The target was a TetR/AcrR family transcriptional regulator from Halapricum.

Target sequence: MDVPTGDPAGELSETRRELIEATRDAMCKHGFADLTMQAIADESKKSKAALHYHFDTKAELLAETLSYLLAEFIEEVDTGPKGDPEARLRALTEAQLFGPDGRDGDSSDHWEYHAMLIEIQSHAPHDETFAQQFTANYEYVRGLYADIIRNGIEQGVFEPVDPDRTAAHILAAIKGARVHHVTTEREDVAATVYDALIKQVLEPLRA

Starting binder sequence: MSEEELEYYKKLMELAQKIQEKFAEARKSGTPPDLTPDLLKIAEILDKMGFYSGKSIFHAIFYLVFFF

Co-folded model of the target and the binder:
């Protein structure tokens, strides 16, 4: 019998999705170090045995949860030909300045990461591997911005600006805001630059 | 930062570039990418470097892919 009674394939997929969402929620409540399969089971209202039916290890469940969250973020900012290009620019810019949890989230890990990134990046002028890697990442993120802008121009919602130059402008402002935030005693540089980017760059894009 | 730590970051950046390539391919095909093998390798390296929080590991992976 190849045709399921009810929807077993759909129910199994729903169960995996529920476990992924429960893992996300449990991570937010407990952090990774305190996270147990039991805590995830409690969050999902499933037994530990049910969890192990789908995932062999905590690491596997976490990796699939991370993969889901990354894909969901990309879909929010980068996919969908009928999307709202302005909303996508805002979402990507908010994540770039405040981290994946957004402006209202906890940004402490975001700023700790960027403080460390400044130290790593200081090696690039004298380390060809880092220079190539930072170049590739810069071009990747600039490409995300440029694609959103290009799609908005094609949809007629943005003025016909140069997408690559506009993307470069936005990234320079973001980089400057990060550097000032982590190297000075100013506490609101990211918010100030975000508001300026919205008012001075993104809103004027409107056709 | 030690030379050992810098070598870990070079490997992390290489894996992040692989993830970026998988996203680009997934955008063409319209199917979600399979990132599990790459994410497990990144998590192993981050653990060796002393990243112990699941939220910190998620943020580190997110930053590696989107925020150089």
């Amino acid at each position: 019998m190849d045709v399921p009674t009810g929807d077993p394939a759909g129910e199994l997929s729903e169960t995996r999705r529920e476990l992924i969402e429960a893992t996300r929620d449990a991570m937010c409540k407990h952090g990774f170090a305190d996270l147990t399969m039991q805590a995830i089971a409690d969050e999902s209202k499933k037994s530990k045995a049910a969890l192990h039916y789908h995932f062999d290890t905590k690491a596997e469940l976490l990796a699939e949860t991370l993969s889901y969250l990354l894909a969901e973020f990309i879909e929010e900012v980068d996919t969908g030909p009928k999307g709202d290009p302005e909303a996508r620019l805002r979402a990507l810019t908010e994540a770039q300045l405040f981290g994946p949890d957004g402006r209202d989230g906890d940004s402490s890990d975001h700023w700790e990461y960027h403080a460390m990134l400044i130290e790593i990046q200081s090696h690039a002028p004298h380390d060809e591997t880092f220079a190539q890697q930072f170049t590739a990442n810069y071009e990747y993120v600039r490409g995300l911005y440029a694609d959103i802008i290009r799609n908005g121009i094609e949809q007629g919602v943005f003025e016909p600006v140069d997408p690559d130059r506009t993307a470069a402008h936005i990234l320079a402002a973001i980089k400057g805001a990060r550097v000032h935030h982590v190297t000075t005693e100013r506490e609101d540089v990211a918010a100030t630059v975000y508001d300026a980017l919205i008012k001075q760059v993104l809103e004027p894009l409107r056709a | 930062m030690s030379e050992e730590e810098l070598e870990y970051y070079k490997k992390l950046m290489e894996l992040a570039q692989k993830i970026q390539e998988k996203f680009a391919e997934a955008r063409k095909s319209g199917t979600p990418p399979d990132l599990t093998p790459d994410l497990l390798k990144i998590a192993e390296i981050l653990d060796k470097m002393g990243f112990y929080s699941g939220k910190s590991i998620f943020h580190a992976i997110f930053y590696l892919v989107f925020f150089f």

All structures and binding outcomes described here were computed, not measured.

## Variant 1

With Lys10Glu/Leu35Met/Phe51Leu, predicted binding deteriorated versus the starting design, which remained the current lead. In the binder's first helix, Glu10 lost the salt bridge that lysine had made with target Asp127, placing like charges near each other. Leu51 gave up the phenylalanine's packing on target Met116, while Met35 added target Ser67. Either loss could have contributed.

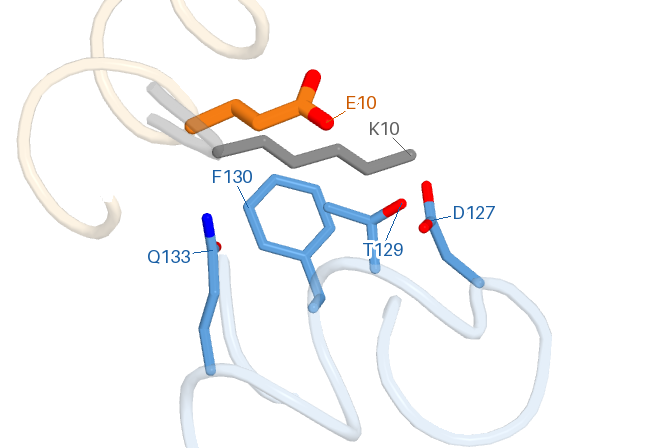
Lys10Glu near target Asp127, Thr129, Phe130 and Gln133, with the old side chain gray, the new one orange and target residues blue. The close-ups each come from a single predicted structure, whose polar contacts are dashed; some don't hold up in repeat predictions, and the text doesn't count them.

## Variant 2

Gln20Asn/Lys55Arg/Phe68Gln hurt binding in the prediction. At the binder's C-terminus, Gln68 gained hydrogen bonds involving backbone atoms but lost the ring's contact with target Leu117. Arg55 formed salt bridges with target Asp101 and Asp109, and Asn20 still lay against target Tyr140. The new polar contacts apparently did not repay the lost nonpolar packing.

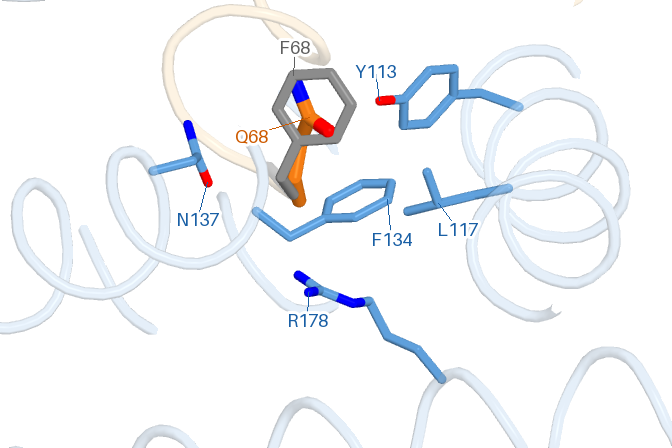
Phe68Gln among target Tyr113, Leu117, Phe134, Asn137 and Arg178.

## Variant 3

The complex bearing Leu6Ala/Lys10Ile/Leu64Lys was predicted to be far looser than that of the current lead. No reliable binding arrangement emerged, so the new contacts were unknown. Alanine shortened a side chain that had rested on target His123 and Phe130, isoleucine could not pair with target Asp127, and Lys64 put a charge where leucine had grazed target Tyr113.

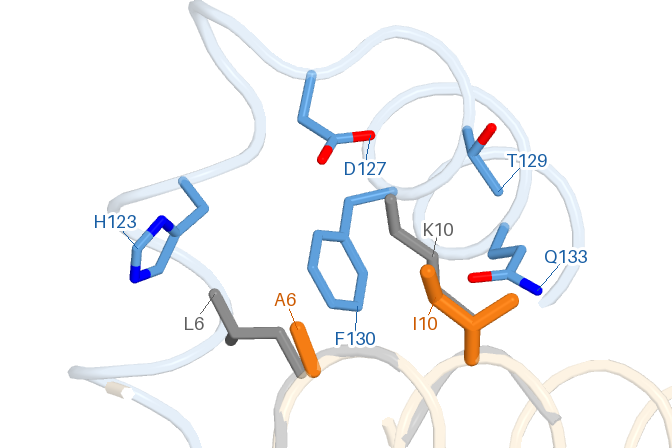
Lys10Ile and Leu6Ala laid onto the earlier design's pose, near target His123, Asp127 and Phe130.

## Variant 4

Gln20Phe/Phe66Leu weakened the modelled interface. Phe66, at the end of the binder's third helix, had spanned target Phe73, Ile74 and Tyr140, with a backbone hydrogen bond to Gln96. Leucine reached only Phe73, and was probably too small for this hydrophobic site. Phe20 simply kept the existing contact with target Tyr140.

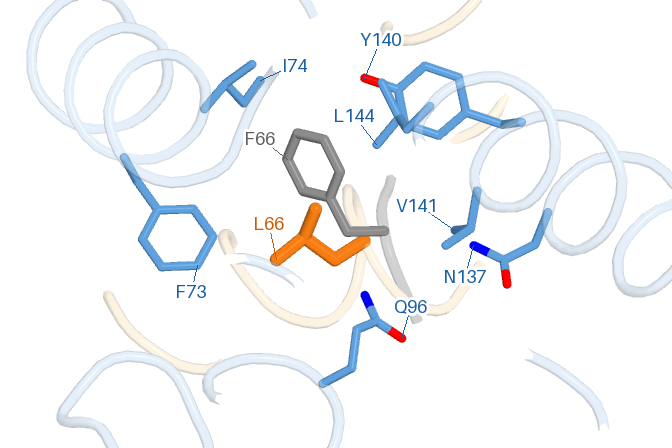
Phe66Leu beside target Phe73, Ile74, Gln96 and Tyr140.

## Variant 5

The predicted affinity of Lys10Leu/Met13Asn/Tyr63Ala was about the same as the current lead's, and it was not adopted. Leu10 lost the salt bridge to target Asp127, while Asn13 exchanged packing on target Phe130 and Phe134 for hydrogen bonds to Gln133 and Asn137. Ala63 kept only target Tyr113. Neither the salt bridge nor the Tyr63 ring seemed indispensable, although gains may have masked losses.

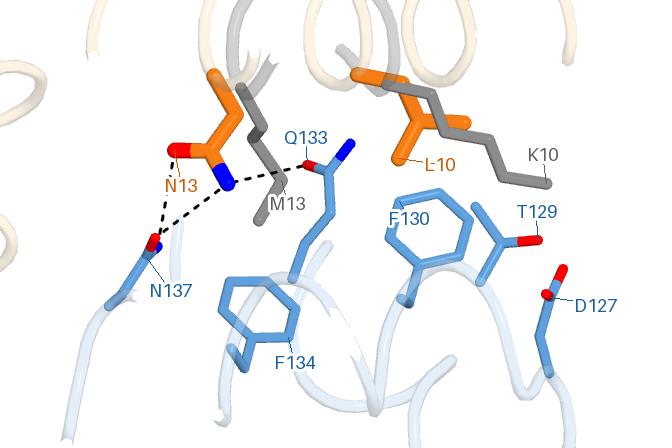
Lys10Leu and Met13Asn near target Asp127, Phe130, Gln133, Phe134 and Asn137.

## Variant 6

With Phe67Ser/Phe68Pro, predicted binding improved, and this variant became the current lead. Ser67 barely met the target where phenylalanine had touched Ala95, Gln96 and Arg178. Pro68 settled against target Asn137, Tyr138 and Val141, with a backbone hydrogen bond to Arg178. Binder Tyr9 also gained a hydrogen bond to target Tyr113. A smaller, stiffer tail may have fitted better than two bulky rings.

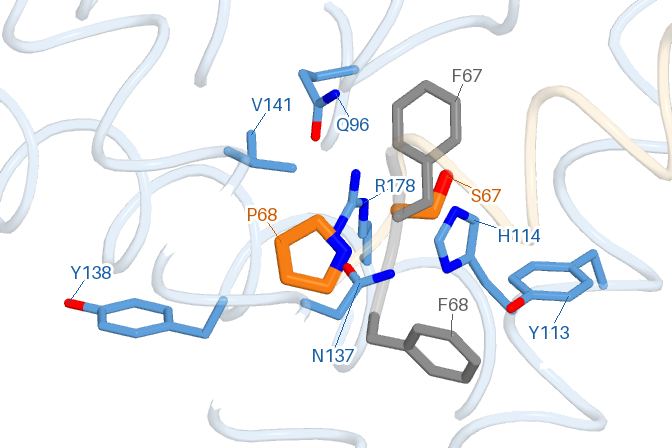
Phe68Pro and Phe67Ser among target Gln96, Asn137, Tyr138, Val141 and Arg178.

## Variant 7

Met1Val/Phe58Ile/Phe62Val was computed to hurt binding. Each mutation substituted a smaller, β-branched side chain and shed a target contact: Met116 at the binder's N-terminus, Pro100 at position 58 and Ala95 at position 62. The new residues were still hydrophobic, which suggested that reach mattered as well as chemistry.

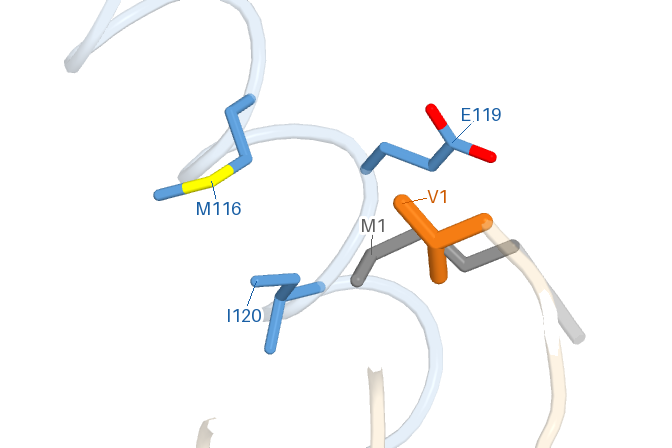
Met1Val beside target Met116, Glu119 and Ile120.

## Variant 8

Leu6His/Leu39Phe/Phe66Asn was expected to give a much looser complex than the current lead. Asn66 kept the backbone hydrogen bond to target Gln96 but lost the packing on Phe73, Ile74, Tyr140 and Leu144. His6 retained the leucine's partners, and Phe39 added target Leu70. A small polar residue in the hydrophobic site at position 66 was the most evident liability.

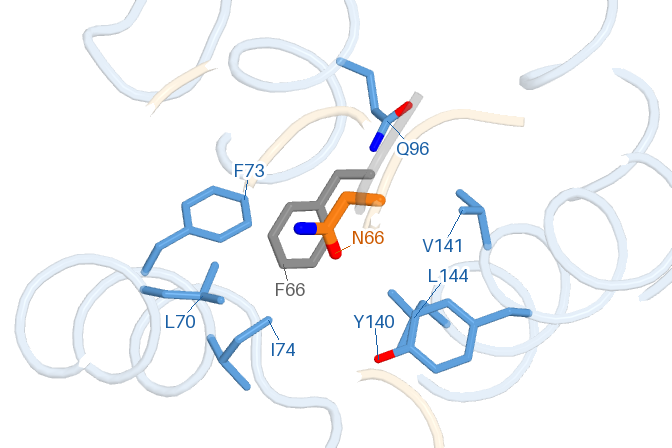
Phe66Asn among target Phe73, Ile74, Gln96, Tyr140 and Leu144.

## Variant 9

Tyr9Leu/Leu40Ile/Leu64Tyr greatly weakened the predicted interface. Leu9 touched target Met116 and Ile120 but no longer reached Phe134 or hydrogen-bonded to Tyr113. Ile40 kept the same partners, and Tyr64 gained packing on target Tyr113 and Met116. Losing the ring at position 9 may have been costly, although the added bulk at 64 could also have interfered.

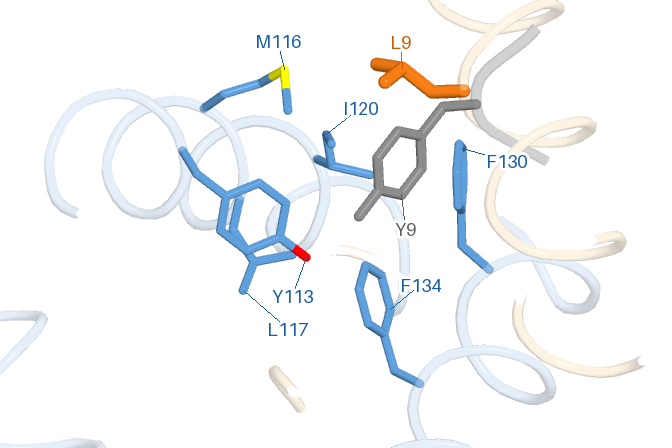
Tyr9Leu near target Tyr113, Met116, Ile120 and Phe134.

## Variant 10

Computed affinity was far lower for Lys10Tyr/Phe62Leu than for the current lead. Tyr10 preserved the packing but not the salt bridge to target Asp127, and Leu62 lost target Ala95. Binder Tyr9 and Phe58 also lost contact with target Tyr113 and Pro100, respectively. Since variant 5 had tolerated losing the salt bridge, that alone was an unlikely explanation.

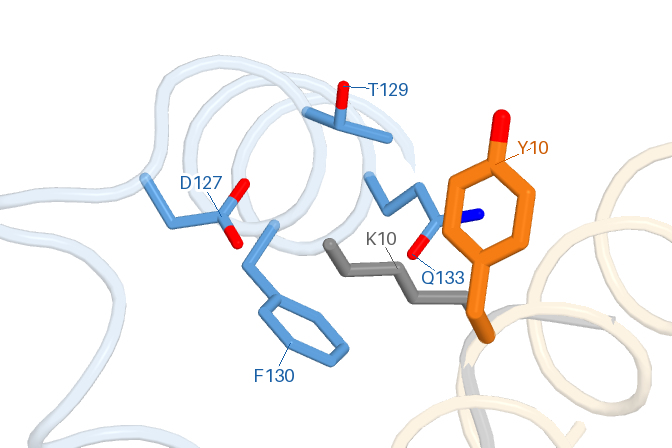
Lys10Tyr beside target Asp127, Thr129, Phe130 and Gln133.

## Variant 11

Predicted binding improved with Phe58Trp/Tyr63Gly, which was carried forward as the current lead. In the binder's third helix, the larger indole of Trp58 kept target Leu69, Leu70 and Pro100 and extended to Leu66. Gly63 gave up the tyrosine's contacts, making only a backbone hydrogen bond to target Tyr113. Fuller packing at 58 and relief of crowding at 63 were both plausible causes.

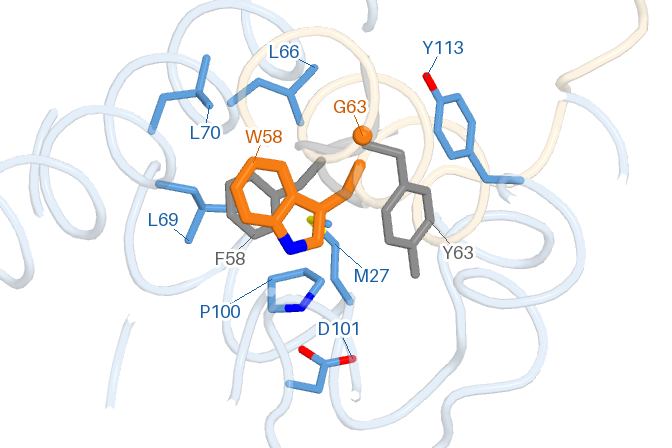
Phe58Trp and Tyr63Gly near target Leu66, Leu69, Leu70, Pro100 and Tyr113.

## Variant 12

Gly54Leu/Ser67Thr neither helped nor hurt predicted binding appreciably, and was set aside. Leu54 reached target Met27, and Thr67 packed on target Gln96, His114 and Arg178, hydrogen-bonding to His114. Binder Leu64 meanwhile lost its backbone hydrogen bond to target Asn137. Both positions accepted larger side chains without evident benefit.

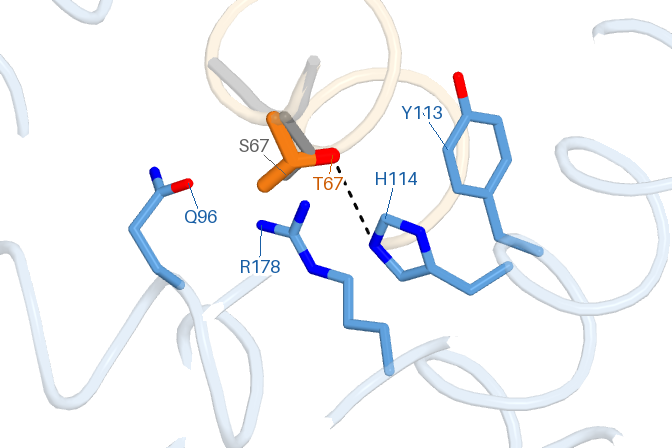
Ser67Thr among target Gln96, Tyr113, His114 and Arg178.

## Variant 13

The modelled complex with Tyr9Phe/Ala43Ile/Asp47Gln was tighter, making this variant the current lead. Phe9 gave up the hydrogen bond to target Tyr113 but added Leu117 and Phe130 to its hydrophobic partners. In the second helix, where Ala43 and Asp47 had made no lasting contact, Ile43 met target Leu62, Ala63 and Leu66, and Gln47 met Phe32. Broader nonpolar burial probably explained the gain.

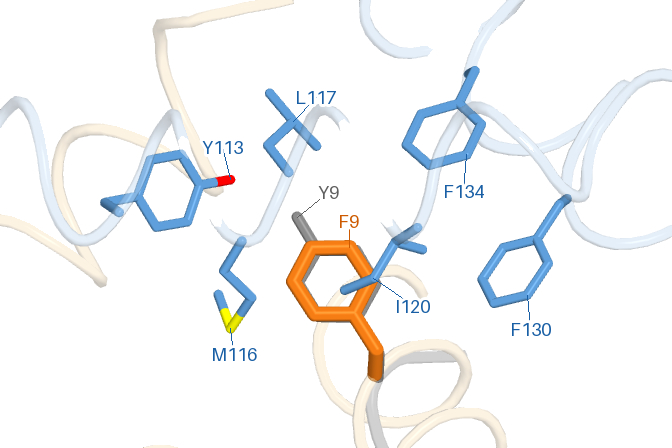
Tyr9Phe among target Tyr113, Met116, Leu117, Ile120, Phe130 and Phe134.

## Variant 14

Gln20Arg/Lys55Arg/Ile61Val left the predicted interface about as strong as before, and the current lead stood. Arg55 remained paired with target Asp109 and exchanged a salt bridge with Asp106 for one with Asp101, suggesting that either basic residue suited this acidic patch. Arg20 added target Asn137, while the shorter Val61 lost target Leu66.

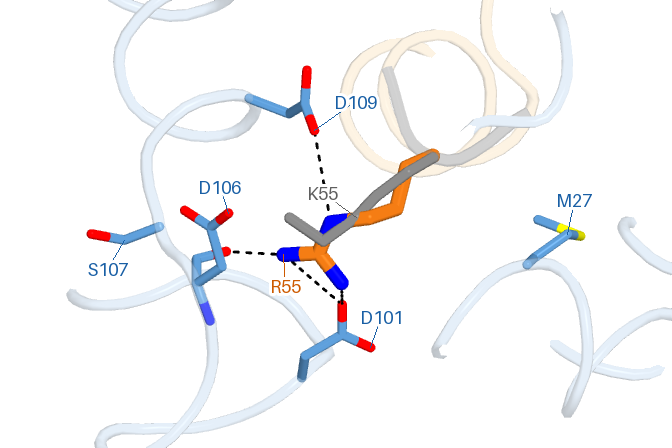
Lys55Arg near target Asp101, Asp106 and Asp109.

## Variant 15

Leu39Tyr/Gln47Glu/Phe62Tyr had a far lower predicted affinity than the current lead. Tyr39 kept the leucine's partners, Tyr62 added a hydrogen bond to target Gln96, and Glu47 largely withdrew from target Phe32. Binder Leu35 and Ile61 both lost target Leu70. Crowding by Tyr39 or the cost of burying hydroxyl groups was possible, but the contacts did not explain so large a decline.

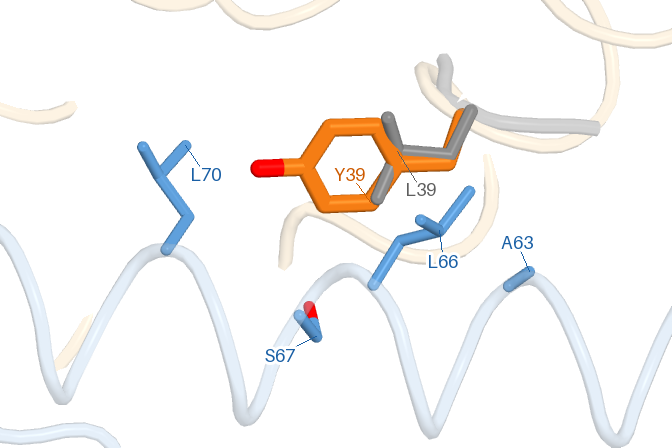
Leu39Tyr against target Ala63, Leu66, Ser67 and Leu70.

## Variant 16

With Phe9Arg/Lys10Arg/Arg27Met, predicted binding deteriorated. Arg9 brought a charge into a hydrophobic patch and lost target Leu117 and Phe134. Arg10 preserved the salt bridge to target Asp127 but packed less widely, and Met27 forfeited the salt bridges to target Asp78 and Asp147. Poorer packing and lost charge pairing could both have contributed.

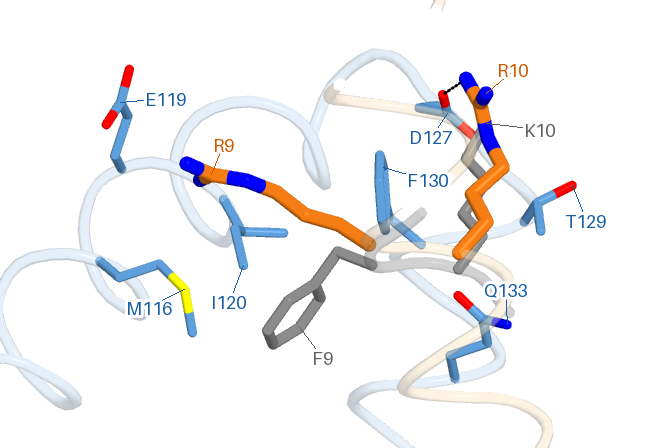
Phe9Arg and Lys10Arg near target Met116, Ile120, Asp127 and Phe130.

## The final design

Variant 13 was the best design overall, with a confidently modelled interface and far better predicted binding than the start. It carried Tyr9Phe/Ala43Ile/Asp47Gln/Phe58Trp/Tyr63Gly/Phe67Ser/Phe68Pro.

Final binder sequence: MSEEELEYFKKLMELAQKIQEKFAEARKSGTPPDLTPDLLKIIEILQKMGFYSGKSIWHAIFGLVFSP

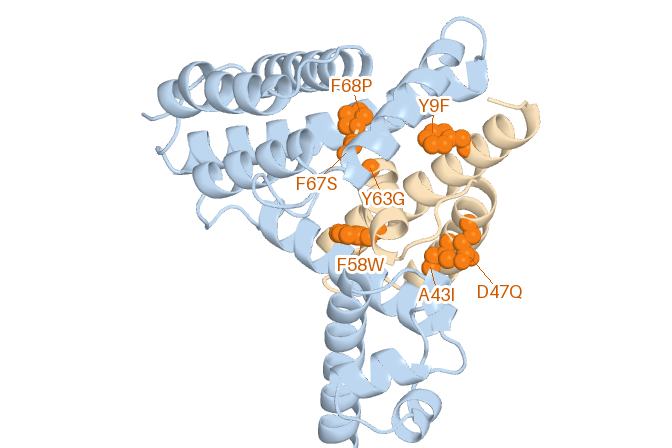
The whole final complex, with the target pale blue, the binder pale orange and side chains that differ from the start as orange spheres.

## What the target favored

Because mutations always came in groups, preferences at single positions remained inferences. The predictions chiefly favored well-fitted hydrophobic side chains: Phe9 against target Met116, Leu117, Ile120, Phe130 and Phe134; Leu39, Ile43 and Trp58 around target Leu66; and Phe62 and Phe66 around target Phe73. Position 63 needed no large side chain, and the tail did well with serine and proline.

The favored design also paired basic residues with the target's aspartates: Lys10 with Asp127, Arg27 with Asp78 and Asp147, and Lys55 with Asp106 and Asp109. The first of these pairs appeared dispensable in one combination.

The predictions argued against smaller residues at binder positions 9, 58, 62 and 66, a charge at 9 and a hydroxyl at 62. Aromatics at 39 and replacements of Leu6 or Leu64 appeared only in variants predicted to bind far worse. Extra contacts alone did not ensure better predicted binding, particularly when existing nonpolar packing was lost.